The binder covers a patch made mostly of loops on its target, a DUF4325 domain-containing protein from Gammaproteobacteria. This surface mixes the hydrophobic side chains of a phenylalanine and a leucine with an arginine, neighbouring aspartates and several small polar residues. All structures and binding effects here come from computation rather than measurement.

Target sequence: MTVINIAKDFSRTPFGRYLDDGAHSGERFREEVLIPALNTSSSEVVVDFSGLSLGVASSFIEEAFGGLVRKGFDEKSLLRKLKVVDDMGVYQHQVFDFIAQESHRQC

Starting minibinder, 67 residues: SREEEAAVARFHLQFDAGGGRYTVAEAEDAIRIFSGLREKFRDDPEFAEDLRRAIEYAEIMLAKDRQ

Modelled complex:
């Protein structure tokens, strides 16, 4: 089991969608953190949203997680392997909605 | 409270193309609000730094909109 806490392991302020939006965008999180963890972990990858005092925009979440589907990860495999920790449940809902939306768009 | 102020700041950070509807005026309002919160919470350096980064992000987005 691999645990990624965004605030501790990436940035307390993960703002932006694309690489040119800032140093800690959704595209960068996907490429530098998520994909390596998904490729190397033999078990669950847990993404923990706790500690983000200013929150995180839906564009970050869409690029990081919907972007996994665009990068070739299939929805079924992601649903089995990817887990989300979120005190309020809002980010968890967004993560899996964006994955599903992108998967259906590509059909 | 600090939690309520953080919730307001989160609302104003969601102005990028994928997250919500924002105008130049809304981004400028967010910068003013974040700057005021940063002054109010200057004795909380971790939160004040988060607010500084939020202002920096809003300024980057404004620069892109003016192109």
């Amino acid at each position: 089991m691999t645990v990624i806490n965004i605030a501790k392991d990436f940035s307390r302020t993960p703002f932006g969608r694309y690489l040119d939006d800032g140093a800690h965008s959704g595209e960068r999180f996907r490429e530098e953190v998520l994909i390596p963890a998904l490729n190397t972990s033999s078990s669950e990858v847990v993404v923990d949203f706790s500690g983000l005092s200013l929150g995180v925009a839906s564009s970050f979440i869409e690029e990081a997680f919907g972007g996994l589907v665009r990068k070739g990860f299939d929805e079924k495999s992601l649903l089995r392997k990817l887990k989300v920790v979120d005190d309020m449940g809002v980010y968890q809902h967004q993560v899996f909605d964006f994955i599903a939306q992108e998967s259906h768009r590509q059909c | 409270s600090r939690e309520e102020e953080a919730a307001v700041a989160r609302f104003h950070l969601q102005f990028d193309a994928g997250g919500g509807r924002y105008t130049v005026a809304e981004a400028e309002d967010a910068i003013r609000i974040f700057s005021g919160l940063r002054e109010k919470f200057r004795d909380d350096p971790e939160f004040a730094e988060d607010l500084r980064r939020a202002i920096e992000y809003a300024e980057i987005m404004l620069a892109k909109d003016r192109q």

Each round makes one or more swaps in the template, the best design so far.

## Round 1: Glu5 and Phe47

Where does a binder with Glu5 to Ala and Phe47 to Leu stand against the starting template?

Result: About level in predicted binding, so neither swap is kept.

Binder position 5 has no steady contact in either form. In helix 3, Phe47 rests against the target's Ser53 and Leu54, whereas the smaller leucine only grazes Leu54. The binder's Leu51 also loses contact with that residue.

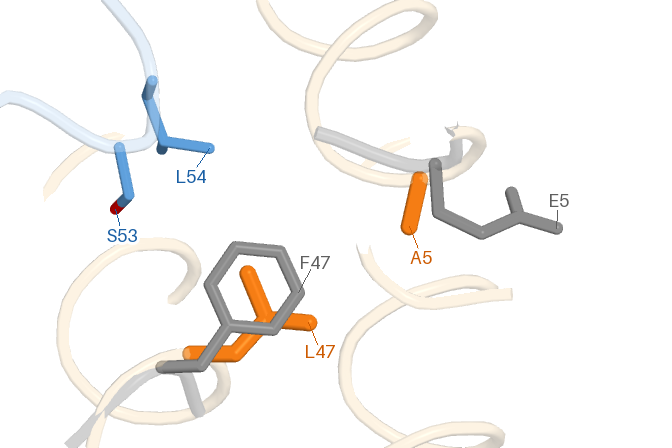
Phe47 to Leu and Glu5 to Ala, with old side chains gray, new ones orange, and target Ser53 and Leu54 blue. Only one of the repeated predictions is pictured each time, with dashes for its possible hydrogen bonds; a bond that most other predictions lack is treated as absent in the text.

## Round 2: Glu4

Does changing Glu4 to Pro cost the binder affinity?

Result: No, predicted affinity rises, and Pro4 joins the template.

Neither residue touches the target steadily. Elsewhere, the binder's Phe15 gains contact with target Gly16 and Ser59, while its Leu51 leaves target Leu54. Proline restricts the backbone and often suits the start of a helix, so it may help position helix 1.

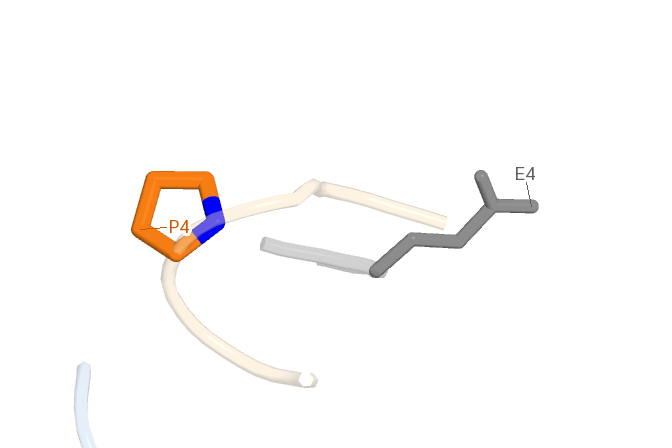
Glu4 to Pro, with the old binder laid onto the new pose and no target residue near enough to draw.

## Round 3: His12 and Glu46

Do His12 to Val and Glu46 to Tyr improve binding?

Result: No, predicted binding is far worse, and the template stays.

The binder's His12 lies against target Phe15, Gly55, Val56 and Ala57 and hydrogen-bonds to the backbone of Leu54. Its Glu46 forms a salt bridge with target Arg12. The variant has no reliable bound pose. Valine cannot supply that hydrogen bond, nor tyrosine the charge, but their effects cannot be separated.

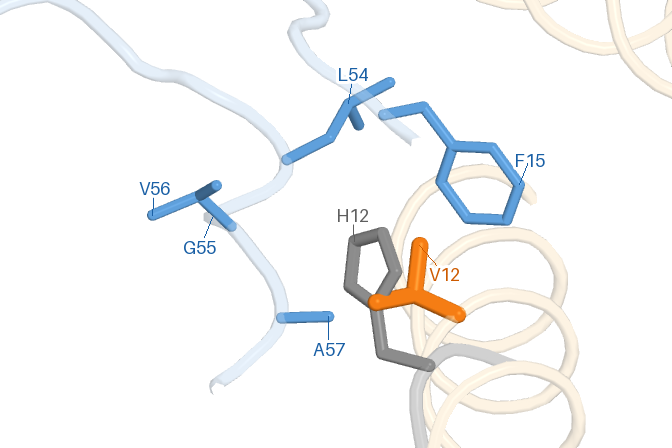
His12 to Val beside target Phe15, Leu54, Gly55, Val56 and Ala57.

## Round 4: Asp50

Where does Asp50 to Asn leave the binder relative to the template?

Result: Far behind in predicted binding, so Asp50 stays.

From helix 3, Asp50 touches target Arg12, Thr13 and Leu54, forming a salt bridge with Arg12 and a hydrogen bond to Ser53. With asparagine, the binder cannot be placed with confidence. The side chains are nearly the same shape, which points to the negative charge as the important feature.

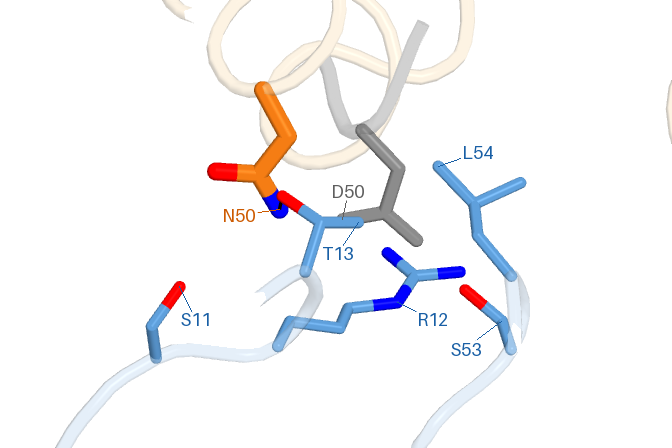
Asp50 to Asn among target Ser11, Arg12, Thr13, Ser53 and Leu54.

## Round 5: Glu5

Is affinity lost with Glu5 to Ala alone?

Result: No, the binder is predicted to gain affinity, and Ala5 is carried forward.

Unlike the glutamate, alanine settles against target Leu54, plausibly a better partner for a methyl group than for a charge. The binder's Leu51 also regains that leucine, and its Ile60 meets target Asp21, although its His12 and Phe15 give up some contacts. Context seems to matter, since round 1 pairs this swap with Leu47 and lacks Pro4.

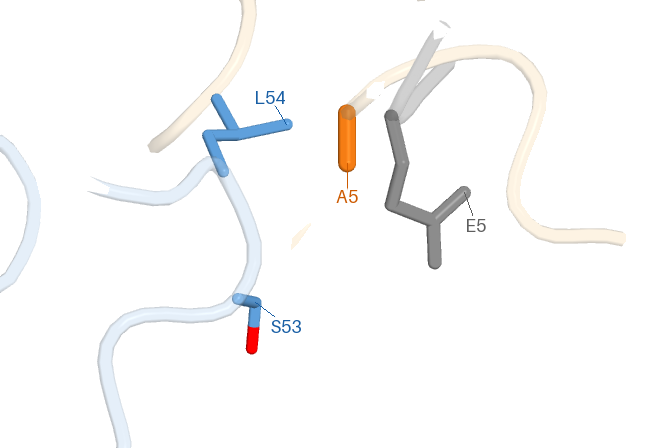
Glu5 to Ala near target Ser53 and Leu54.

## Round 6: Asp65

Does Asp65 to Ala make the binder hold more tightly?

Result: Yes, predicted binding goes up, and the template takes Ala65.

Neither residue, near the end of helix 3, makes a steady target contact, so the interface offers no explanation. Alanine may stabilize the helix, or losing a negative charge may ease repulsion from target Asp20 and Asp21.

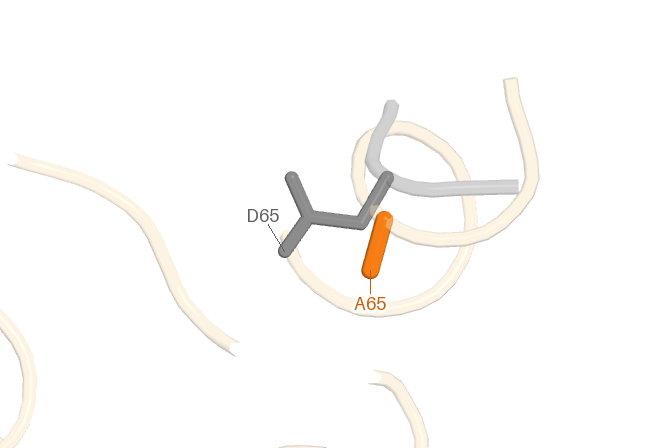
Asp65 to Ala, with no target residue close enough to show.

## Round 7: Leu51

How does Leu51 to Glu compare with the template?

Result: It falls far behind in modelled binding and is dropped.

The binder's Leu51 meets target Leu54 in a hydrophobic pairing, and the glutamate variant finds no convincing pose. Moving a carboxylate out of water and against a leucine is probably too costly.

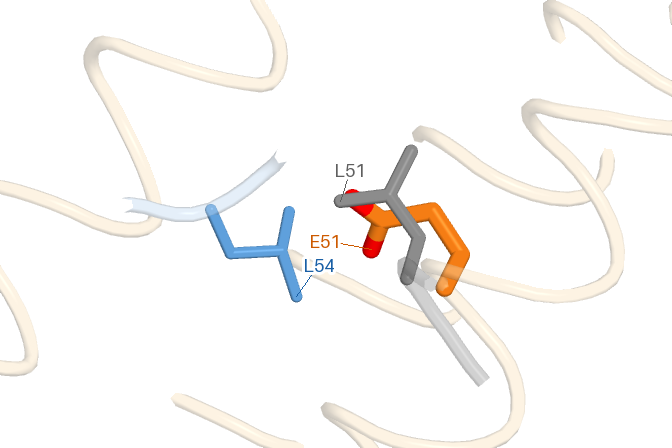
Leu51 to Glu opposite target Leu54.

## Round 8: Val8

Does Val8 to Tyr weaken binding?

Result: Yes, predicted affinity is lost, so Val8 remains.

In helix 1, Val8 fits against target Phe15 and Leu54. Tyrosine makes no lasting contact, and the pose shifts. The binder's Arg10 now reaches target Ser53, Leu54 and Gly55, but its His12 leaves target Phe15 and Ala57, and its own Phe15 leaves target Ser59. The ring seems too large for the space valine fills.

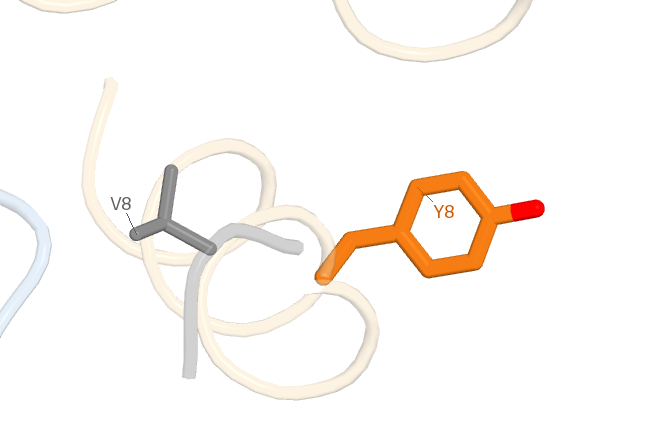
Val8 to Tyr, with the old binder overlaid on the new pose and no target residue within drawing range.

## Round 9: Arg53

Does the binder do better with Arg53 to Leu?

Result: No, it is predicted to bind far worse, and Arg53 stays.

Both side chains lie against target Thr13. The binder's Ala5 touches target Leu54 in this variant, while its Lys64 stops packing against target Asp20. These modest differences do not explain so large a drop, though a polar side chain may suit the threonine's hydroxyl better.

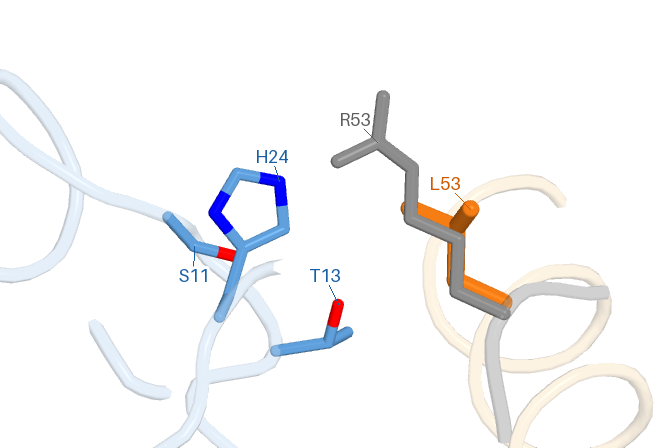
Arg53 to Leu near target Ser11, Thr13 and His24.

## Round 10: Glu46 and Ala54

Where do Glu46 to Ala and Ala54 to Arg place the binder?

Result: Far behind the template in computed binding, and both are discarded.

No dependable pose emerges. Alanine cannot keep Glu46's salt bridge to target Arg12, and arginine puts a long, charged chain where the binder's Ala54 meets target Phe15. Either swap, or both, could be responsible.

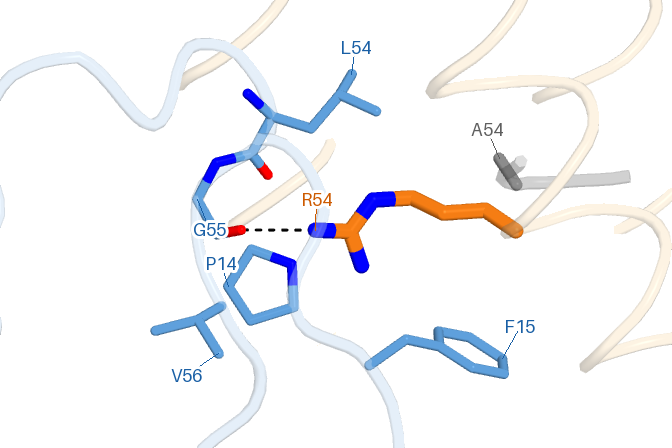
Ala54 to Arg beside target Pro14, Phe15, Leu54, Gly55 and Val56.

## Round 11: Phe15 and Phe47

Does the binder lose affinity with Phe15 to Tyr and Phe47 to Leu?

Result: No, it gains predicted affinity, and both swaps enter the template.

The binder's Tyr15 keeps the contact with target Ser59 and adds a hydroxyl that may suit this polar neighbourhood. Its Leu47 only brushes target Leu54, where phenylalanine lies against both Ser53 and Leu54. No new contact explains the gain, and neither swap can take the credit alone.

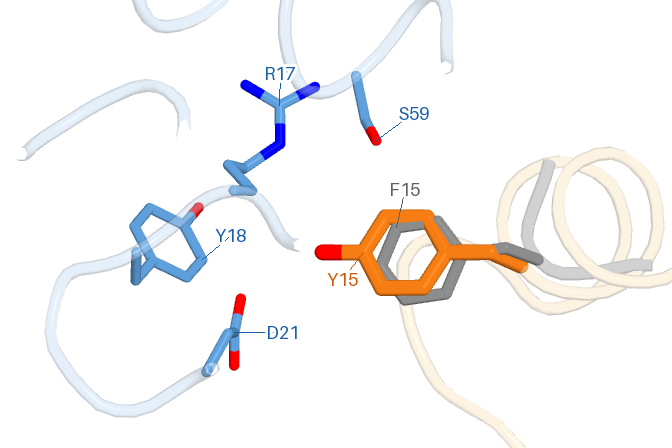
Binder Phe15 to Tyr near target Arg17, Tyr18, Asp21 and Ser59.

## Round 12: His12 and Ala54

Do His12 to Phe and Ala54 to Leu strengthen binding?

Result: No, predicted binding stays about the same, and the template is unchanged.

Phe12 keeps histidine's contacts with target Phe15 and Ala57 and adds Val56. The new leucine loses alanine's contact with target Phe15 and only skims target Leu54. The binder's Phe11 and Tyr15 reach target Phe15, but its Asp50 loses the hydrogen bond to target Ser53. Gains and losses may cancel.

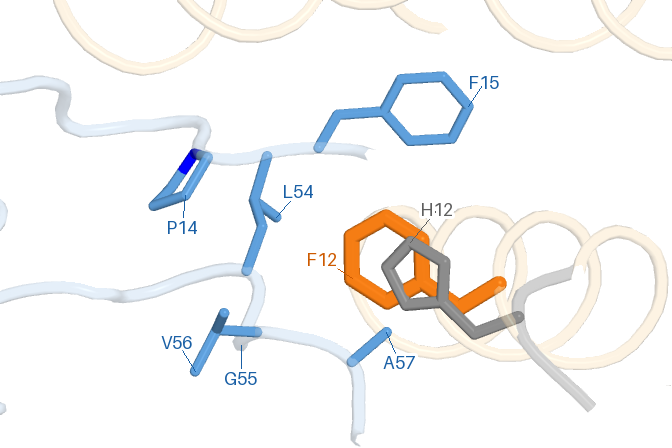
His12 to Phe among target Phe15, Leu54, Val56 and Ala57.

## Round 13: Asp16 and Asp50

How does a binder with Asp16 to Leu and Asp50 to Asn rank?

Result: Far behind the template in predicted binding, so both aspartates stay.

Leucine cannot make the hydrogen bond from binder Asp16 to target Ser58, and asparagine removes the charge facing target Arg12. The pose becomes uncertain. Since Asp50 to Asn does this alone in round 4, we learn little about Leu16.

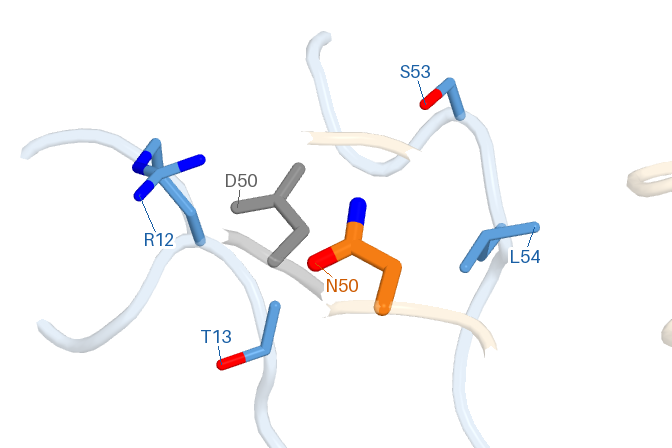
Asp50 to Asn facing target Arg12, Thr13, Ser53 and Leu54.

## Round 14: Asp16 and Leu51

Do Asp16 to Gln and Leu51 to Gln reduce affinity?

Result: Yes, the predicted loss is large, and neither is kept.

The swaps lengthen and neutralize the partner of target Ser58 and make a partner of target Leu54 polar. No trustworthy pose remains. The outcome fits the hydrophobic preference suggested by round 7, but Gln16 may also contribute.

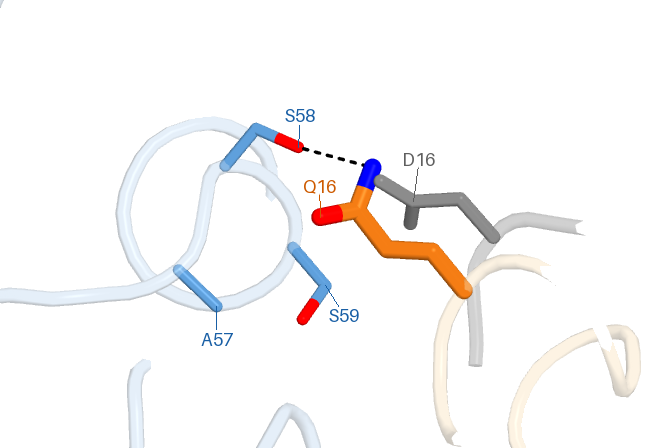
Asp16 to Gln beside target Ala57, Ser58 and Ser59.

## Round 15: Glu46 and Arg53

Is binding better with Glu46 to His and Arg53 to His?

Result: No, modelled binding is about the same, and the template holds.

His46 gives up the salt bridge and scarcely reaches target Arg12, so that bridge appears dispensable here. His53 keeps the contact with target Thr13 and adds a hydrogen bond to it, which may compensate. Compared with leucine in round 9, this supports a polar residue at binder position 53.

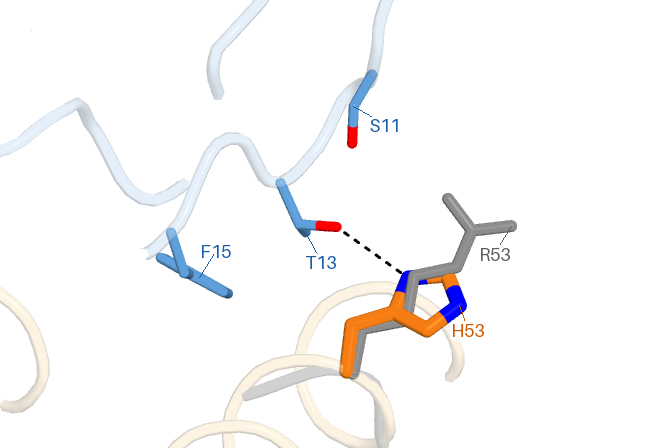
Arg53 to His near target Ser11, Thr13 and Phe15.

## Round 16: Ala54

Where does Ala54 to Phe stand against the template?

Result: Roughly level in predicted binding, so Ala54 is retained.

The ring lies against target Thr13 instead of Phe15. The binder's Phe11 and Tyr15 pick up target Phe15, while its Asp16 and Asp50 lose their hydrogen bonds to target Ser58 and Ser53, respectively. Bulk is tolerated, apparently by trading polar contacts for packing.

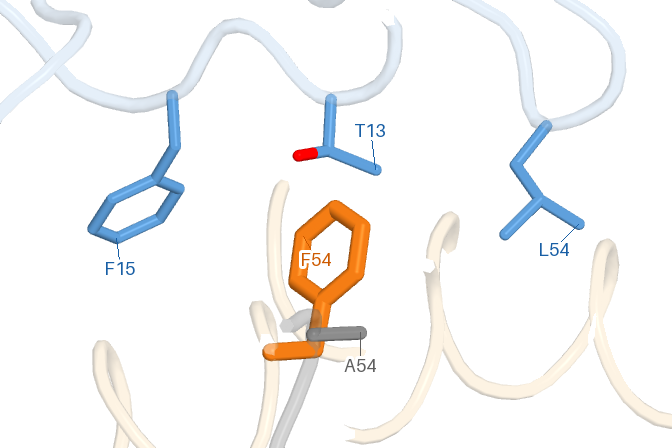
Ala54 to Phe among target Thr13, Phe15 and Leu54.

## Round 17: Tyr57

Does Tyr57 to Glu cost affinity?

Result: Yes, computed affinity falls, and Tyr57 stays.

The binder's tyrosine covers target Phe15 and Gly16, whereas glutamate reaches only Phe15. Along helix 3, Ala54, Ile60 and Lys64 lose packing against target Phe15, Asp21 and Asp20, respectively, though helix 1 gains contacts. A broad ring probably suits this loop better than a negative charge near the target's aspartates.

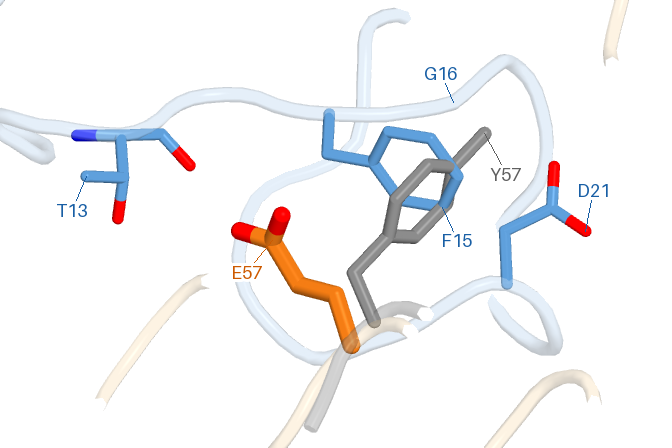
Tyr57 to Glu beside target Thr13, Phe15, Gly16 and Asp21.

## Round 18: Ala54 and Tyr57

Do Ala54 to Lys and Tyr57 to Glu together improve binding?

Result: No, the pair is predicted to bind worse and is set aside.

Lys54 contacts target Thr13 instead of Phe15, and Glu57 again misses target Gly16. Helix 1 gains contacts, but the binder's Asp50 lets go of target Ser53 and Leu54, and its Arg53 leaves target Thr13. Glu57 is already unfavorable alone, so lysine's share is unclear.

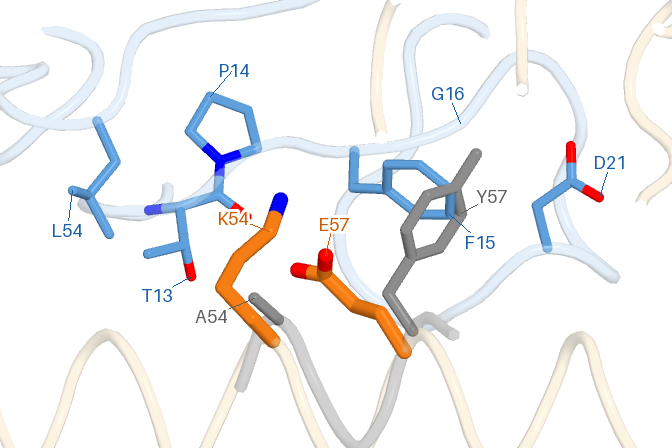
Tyr57 to Glu and Ala54 to Lys with target Thr13, Phe15, Gly16, Asp21 and Leu54.

## What the predictions favor

The best design is the template from round 11, predicted to bind far better than the start, with a confidently modelled interface. It carries Glu4 to Pro, Glu5 to Ala, Phe15 to Tyr, Phe47 to Leu and Asp65 to Ala.

Final sequence: SREPAAAVARFHLQYDAGGGRYTVAEAEDAIRIFSGLREKFRDDPELAEDLRRAIEYAEIMLAKARQ

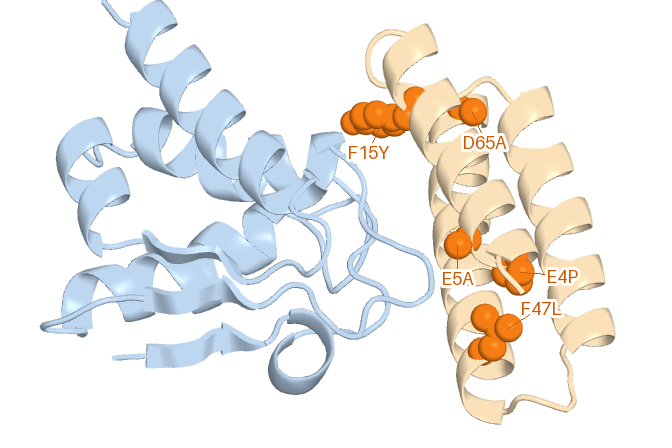
The whole final complex, with the target pale blue, the binder pale orange and side chains that differ from the start as orange spheres.

The predictions favor a binder that covers target Phe15 and Leu54 with well-fitted, uncharged side chains: small Ala5, compact Val8, hydrophobic Leu51, aromatic Tyr57 and probably a ring at position 12. Alanine is enough at binder position 54, where phenylalanine brings no gain.

Around that centre, the clearest preference is a negative charge at binder position 50, facing target Arg12, while the charge at position 46 seems more negotiable. Target Thr13 appears to want a polar partner at position 53. The best design also sets Asp16 against target Ser58, Tyr15 against target Ser59, and Lys64 against target Asp20 and Asp21, though none of these is tested alone. Away from the interface, Pro4 and Ala65 each improve predicted binding.

The binder changes that the predictions argue against are neutralizing Asp50, putting a charged or perhaps any polar residue at position 51, crowding position 8 with a large ring, placing leucine at position 53, and trading the ring of Tyr57 for an acid.